# Reading the interface between a nanobody and an LWR-salt protein

The starting design is a 116-residue nanobody set against an LWR-salt protein from Haloferacales. Residues are numbered sequentially along each chain, not by an antibody scheme. Every structure and binding effect described here is computed, not measured.

Target: MGLTYVFRVRFYLETAAGVHTDPREFETVVRVTPPEPGESGWMLFRDALWRGEVNDDVYARQLAESWLDVSVVACEFAELRTDEDALDDLREVIAANLDEFNAESVREVLHKYFGSAIHIKSNE

Starting design: EVQLVESGGGLVQAGGSLRLFCAASGFTFSNRLTAWLRQAPGKRREWVALILAGGIARYADSVKDRFTISRDNAKNTVSLQMNSLKPEDTAIYFCARATGGFLDLWGQGTQVTVSS

Here is the predicted structure of the unmutated complex.
Amino acid sequence: MGLTYVFRVRFYLETAAGVHTDPREFETVVRVTPPEPGESGWMLFRDALWRGEVNDDVYARQLAESWLDVSVVACEFAELRTDEDALDDLREVIAANLDEFNAESVREVLHKYFGSAIHIKSNE
Amino acid sequence: EVQLVESGGGLVQAGGSLRLFCAASGFTFSNRLTAWLRQAPGKRREWVALILAGGIARYADSVKDRFTISRDNAKNTVSLQMNSLKPEDTAIYFCARATGGFLDLWGQGTQVTVSS
């Protein structure tokens, strides 16, 4: 329930010389629940995304490394998963802070950063 | 002193179950990647399961759907539930910790023997 950022992350693990493992690269899905809209760090989308993709591969890998404490090869954005109530809350806070996005409408902000990657899940 | 200690190994018949435990002293598991690896005689050590700092688990294909890794932060332990055991699961099982993607601490291992 609420807003969830969904990322696909590839990472690897290293071992001491003489210890061989297979595989050494792994893939996982990371779900990030942001702070409530209006709280510190609520604008992760502005800092990390552009038109539904990560805006900077280096920054995205650093974020994933901070979440997982592993060496990250790649971090890709999959979607914003949300329900209608959480999306409405986000819209309200965007509207109240519209000047921070260099945009003329909430719709423009959402498209600018999320593109078409917003997925509204059914209420269950 | 920083240590990992595995326990719970033993002899079990094929189709049976065992639960391994990894206890940490000198650090906490809650914000660290922990892995189970195993080494059968004459073979290289291989990944079995891992649990990431955020609780996400990954498994080797050979054990997927039979093994479950979990972490108990209150007891500061990581466990490996092993179901539907096969003779090919016979190995020494090691618990290991990663820091920054590097496995820097290992337990001594616990023997699991699955008889046919």

The binder's CDR3 loop lies along the target's backbone. Gly101 and Leu103 form backbone hydrogen bonds with target Glu14, and the backbone of Gly100 bonds to target Ser71. Phe102 rests on target residues 14 to 16, while Leu103 touches Thr15. In CDR2, Leu50 meets target Phe26 and Leu52 meets target Phe11, and Leu33 of CDR1 touches target Leu13. From the framework, Trp47 covers target Leu13, Asp22, Pro23 and Phe26, while Arg44 and Trp106 reach target His20 and Val19, respectively.

Each variant carries one binder substitution and is compared with the parent sequence, meaning the best design so far.

## 1. G101Y

Is complex formation with the target predicted to be favoured or disfavoured by G101Y?

Strongly disfavoured. Gly101 bonds backbone to backbone with target Glu14, but with tyrosine the binder has no reliable pose. A bulky ring probably cannot fit where the two chains run so close. Glycine stays.

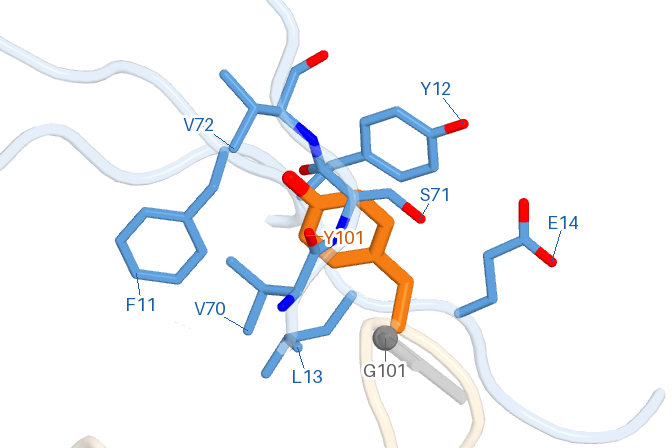
G101Y laid onto the parent's pose near target Leu13, Glu14 and Ser71, with the old side chain gray, the new one orange and target residues blue. Dashes in these pictures mark polar contacts in a single prediction; only those that persist from model to model count as bonds in the text.

## 2. G101N

Is G101N expected to make this binder stickier to the target?

No, less sticky. Asparagine is smaller than tyrosine and can hydrogen-bond, yet the pose again becomes uncertain. This CDR3 position may need glycine's small size or its backbone flexibility, and glycine is kept.

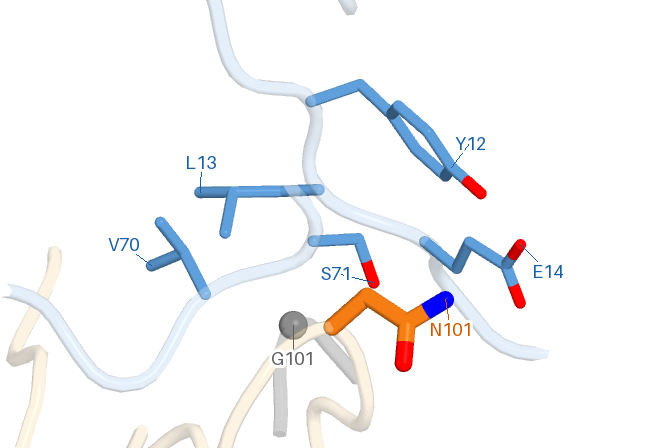
G101N laid onto the parent's pose near target Leu13, Glu14 and Ser71.

## 3. R58H

With the R58H variant, is the binder predicted to become less sticky toward the target?

No, about equally sticky. In CDR2, Arg58 only grazes target Glu27 and Thr28. Histidine hydrogen-bonds to the Glu27 backbone and to Thr28, against which it also packs. These bonds may merely replace bonds to water, and the substitution is dropped.

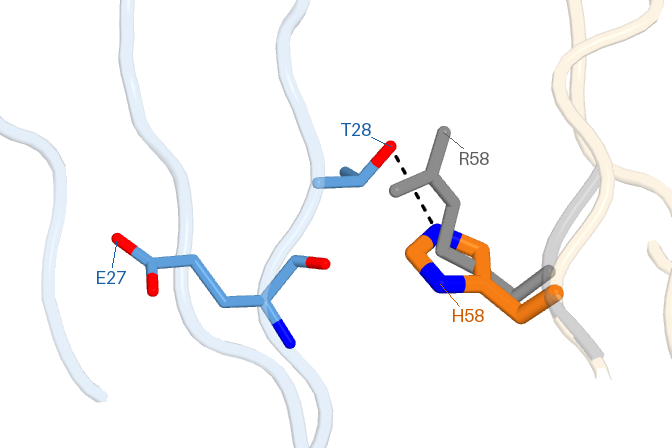
R58H beside target Glu27 and Thr28.

## 4. R58M

Is R58M expected to damage the interface between this binder and the target?

No, it likely benefits binding. Unlike the loosely placed arginine, methionine settles against target Phe11, Phe26 and Thr28. Its flexible, nonpolar chain plausibly shields the two aromatic rings from water, reaching a patch that histidine misses. This variant becomes the parent sequence.

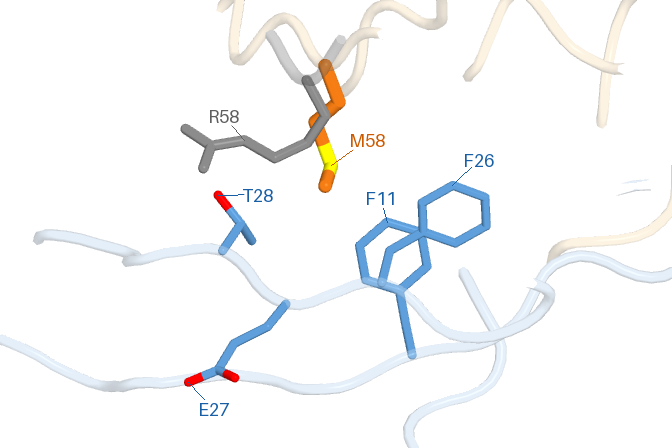
R58M with target Phe11, Phe26, Glu27 and Thr28.

## 5. F102Y

Does the prediction have F102Y favouring or disfavouring complex formation?

Neither; formation is essentially unaffected. Tyrosine lies on target Glu14, Thr15 and Ala16 just as phenylalanine does, and its hydroxyl gains no hydrogen bond. Phe102 remains in CDR3.

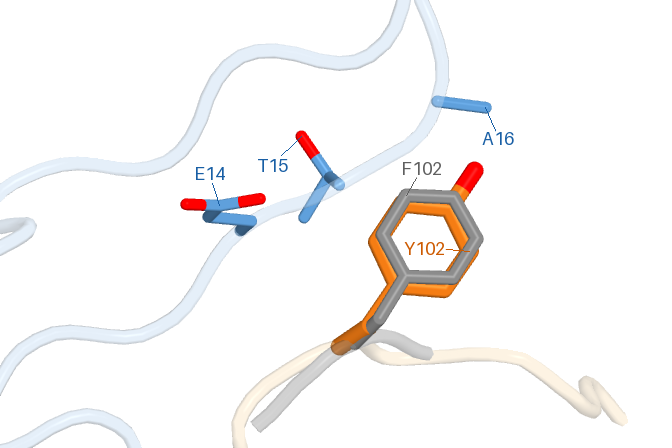
F102Y over target Glu14, Thr15 and Ala16.

## 6. L52V

Does L52V make the modelled binder stickier to the target?

No, less sticky. Leu52 leans on target Phe11, whereas the shorter valine touches Leu68 instead. Binder Ala53 and Ile56 pick up target Leu68 and Val30, respectively, but Gly101 loses a backbone bond that the parent makes with target Asp69. The new contacts apparently cannot repay these losses, so leucine stays.

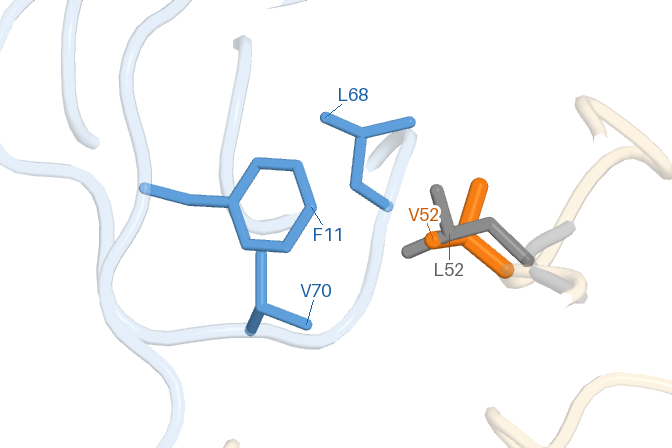
L52V among target Phe11, Leu68 and Val70.

## 7. L103Y

With L103Y, is the binder expected to become less sticky toward the target?

No, it becomes stickier. Tyrosine keeps the backbone bond to target Glu14 and the contact with Thr15, and also reaches Leu13 and Thr21. The framework engages further too: Arg45 and Trp106 meet target Thr21, and Arg45 bonds backbone to backbone with Asp22. The broad ring seems to fill space between CDR3 and the framework contacts. L103Y joins R58M in the parent sequence.

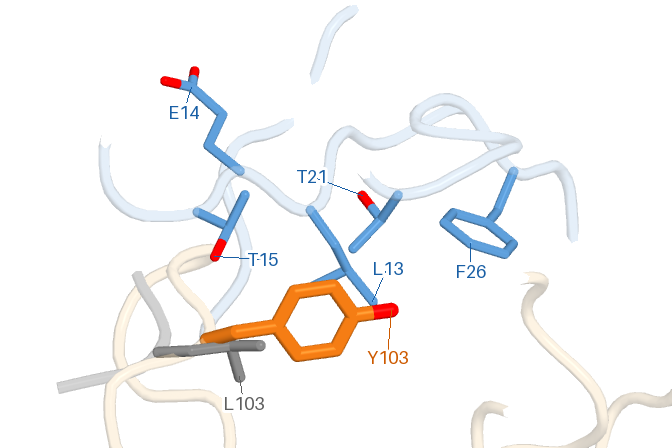
L103Y with target Leu13, Glu14, Thr15, Thr21 and Phe26.

## 8. F102I

Does F102I damage the predicted interface?

No, binding likely holds. Isoleucine gives up phenylalanine's packing on target residues 14 to 16 and only brushes Glu14, which suggests that this packing contributes little. The parent sequence is unchanged.

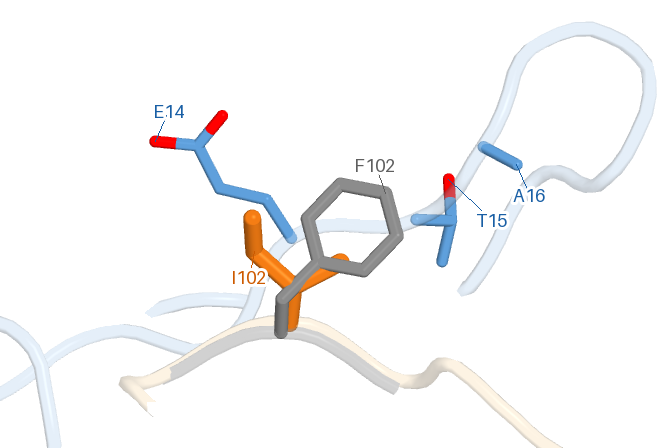
F102I near target Glu14, Thr15 and Ala16.

## 9. A53H

Is complex formation expected to be favoured or disfavoured by A53H?

Neither. Ala53 in CDR2 has no consistent partner, while histidine reaches the target's helical Leu68. That lone contact is perhaps too peripheral to matter, and alanine is retained.

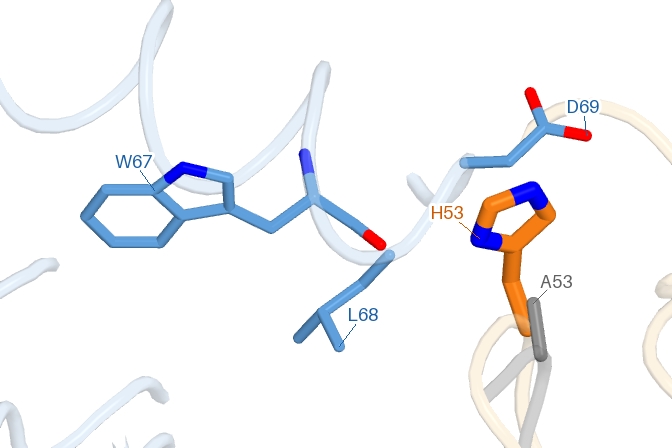
A53H beside target Trp67, Leu68 and Asp69.

## 10. Y103R

Is Y103R predicted to make this binder stickier to the target?

No, far less sticky. Arginine keeps neither tyrosine's packing nor its backbone bond to target Glu14. The pose shifts: Leu33 leaves target Leu13, Arg44 leaves His20, Leu37 moves from Thr21 to Val19, and Trp47 finds His20 and Thr21. A charge probably suits this uncharged site poorly, and tyrosine stays.

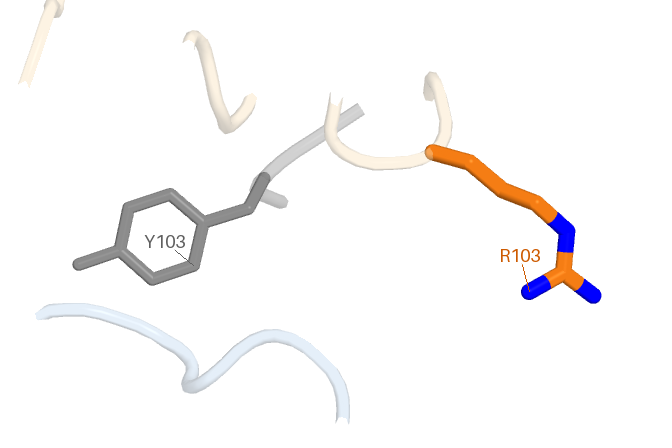
Y103R, with the parent binder laid onto the variant's pose.

## 11. F102T

With the F102T variant, does the modelled binder become less sticky?

No, about equally sticky. Small, polar threonine just skims target Glu14 and lets go of Thr15 and Ala16, so the ring again looks dispensable. With nothing gained, Phe102 stays.

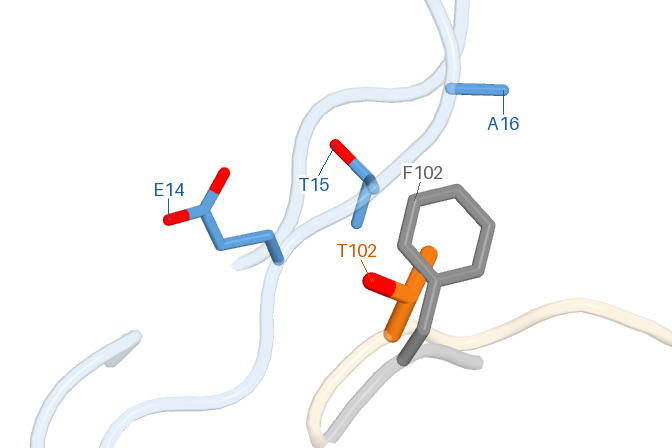
F102T near target Glu14, Thr15 and Ala16.

## 12. L50D

Is L50D expected to harm the interface?

Yes, binding likely suffers severely. Leu50 in CDR2 sits against target Phe26, and with aspartate no dependable pose emerges. Burying a carboxylate beside an aromatic ring would cost it its water without supplying a partner. The substitution is discarded.

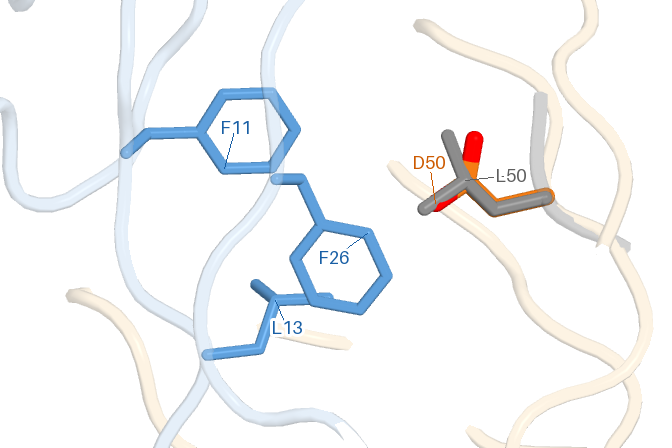
L50D laid onto the parent's pose near target Phe11, Leu13 and Phe26.

## 13. Y103D

Is Y103D predicted to favour or disfavour complex formation?

It strongly disfavours it. Aspartate holds none of tyrosine's contacts. Binder Leu37 and Arg45 lose target Thr21, and Arg45 loses its bond to Asp22, although Trp47 gains Thr21 and Ala53 gains Leu68. Since both charges fare badly, the site appears to want uncharged packing. Tyr103 is kept.

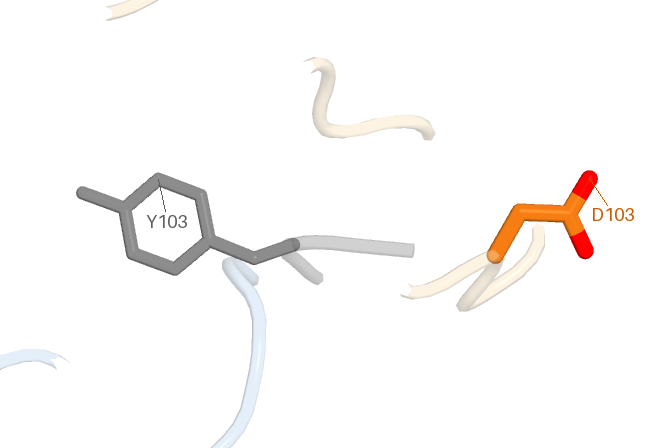
Y103D, with the parent binder laid onto the variant's pose.

## 14. I56L

Is I56L expected to make the binder stickier?

No, about equally sticky. Ile56 in CDR2 lightly touches target Thr28 and Val29, and leucine rests more firmly on Thr28. Trading these isomers probably buries little extra surface, and isoleucine remains.

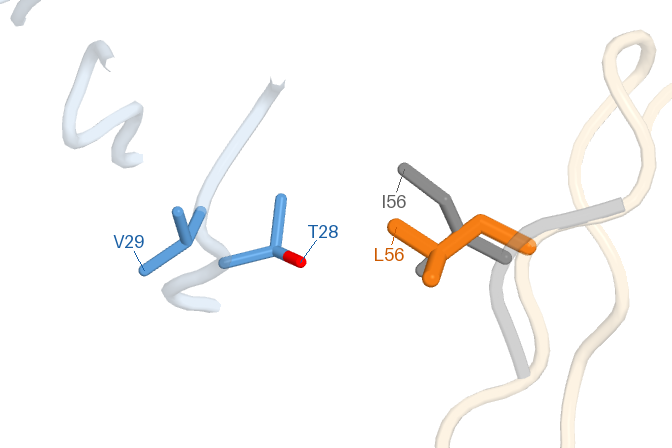
I56L beside target Thr28 and Val29.

## 15. F102L

With F102L, is the binder predicted to become less sticky?

No, about equally sticky. Leucine keeps target Glu14 and Thr15 but misses Ala16, while binder Leu50 gains target Phe11. The position again appears tolerant, and the parent sequence stands.

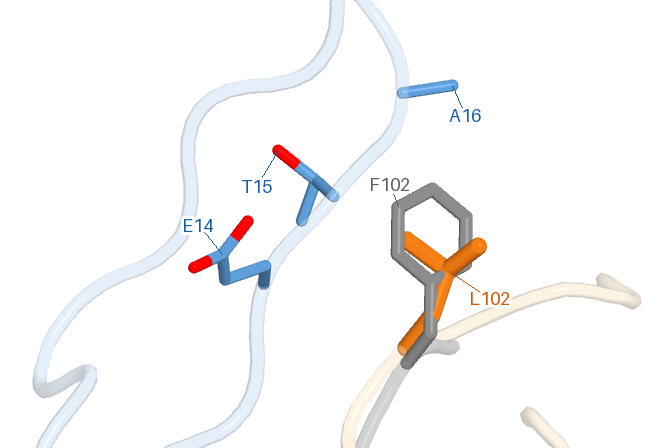
F102L near target Glu14, Thr15 and Ala16.

## 16. L50M

Does L50M damage the modelled interface?

No, it likely benefits binding. Leucine touches target Phe26 in the parent, whereas methionine spans both Phe26 and Phe11. Binder Ala53 also comes to rest on target Leu68. A longer, unbranched nonpolar chain seems to fit the aromatic patch better, consistent with aspartate's poor showing. L50M enters the parent sequence.

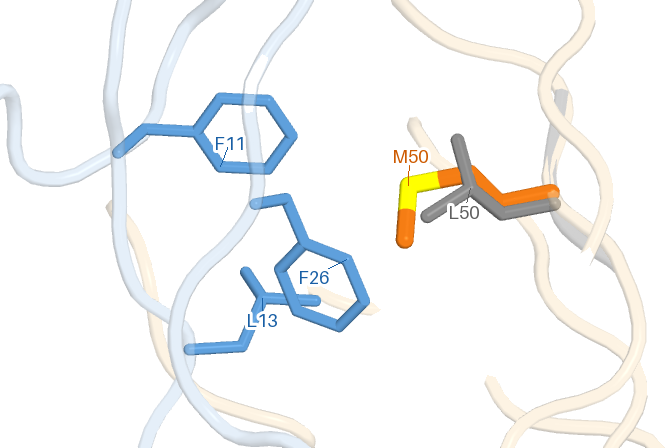
L50M with target Phe11, Leu13 and Phe26.

## 17. F102I

With Met50 now present, is F102I expected to favour or disfavour complex formation?

Neither. Isoleucine packs on target Glu14 but loses Thr15 and Ala16, and binder Met50 gains target Leu13. The ring seems no more essential in this background, though it is retained.

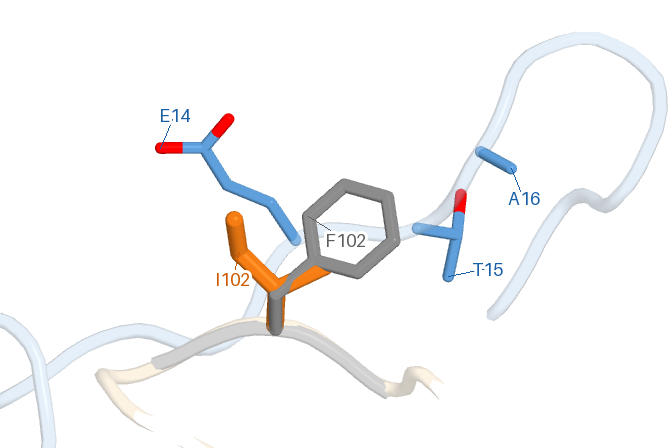
F102I in the Met50 background, near target Glu14, Thr15 and Ala16.

## 18. A53V

Is A53V predicted to make this binder stickier?

No, about equally sticky. Ala53 already touches target Leu68 in this parent, and valine does the same, while binder Leu52 gains target Thr28. Extra bulk appears to add little here, so alanine stays.

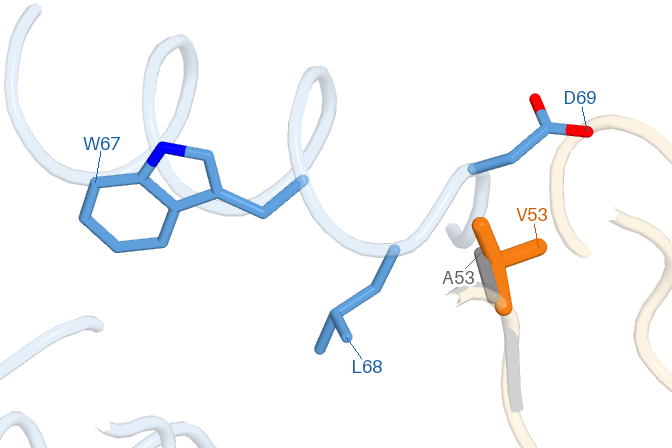
A53V beside target Trp67, Leu68 and Asp69.

## The resulting design

The best design overall is L50M/R58M/L103Y. It has a confidently modelled interface and is predicted to bind far better than the starting design.

Final design: EVQLVESGGGLVQAGGSLRLFCAASGFTFSNRLTAWLRQAPGKRREWVAMILAGGIAMYADSVKDRFTISRDNAKNTVSLQMNSLKPEDTAIYFCARATGGFYDLWGQGTQVTVSS

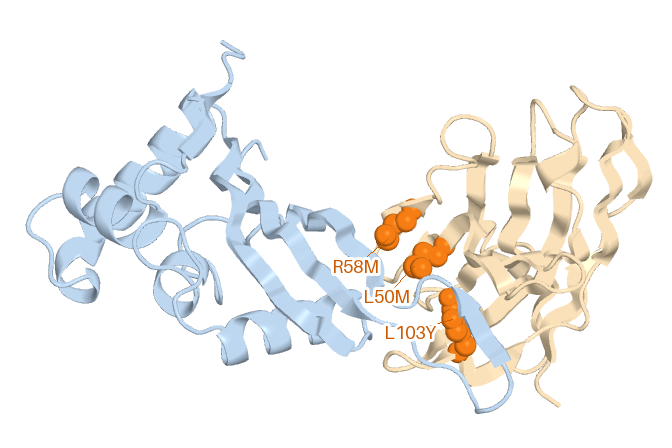
The whole final complex, with the target pale blue, the binder pale orange and the side chains that differ from the start as orange spheres.

## What this target wants

The predictions favour nonpolar cover for target Phe11 and Phe26. Methionines at binder positions 50 and 58 each reach both rings, while Leu52 holds Phe11 and Trp47 holds Phe26.

They also favour a CDR3 that hugs the target's backbone. Gly101 bonds to target Glu14 and Asp69, and a large, uncharged ring at binder position 103 covers target Leu13, Thr15 and Thr21. Alongside, the framework's Arg45 pairs with the backbone of target His20 and Asp22.

The changes to avoid are a side chain at binder position 101, either charge at 103, aspartate at 50 and shortening Leu52 to valine. Positions 53, 56 and 102 tolerate the substitutions tried without a predicted gain. Added contacts alone are not enough: each predicted improvement comes from an uncharged side chain reaching further across target Phe11, Phe26 or Leu13.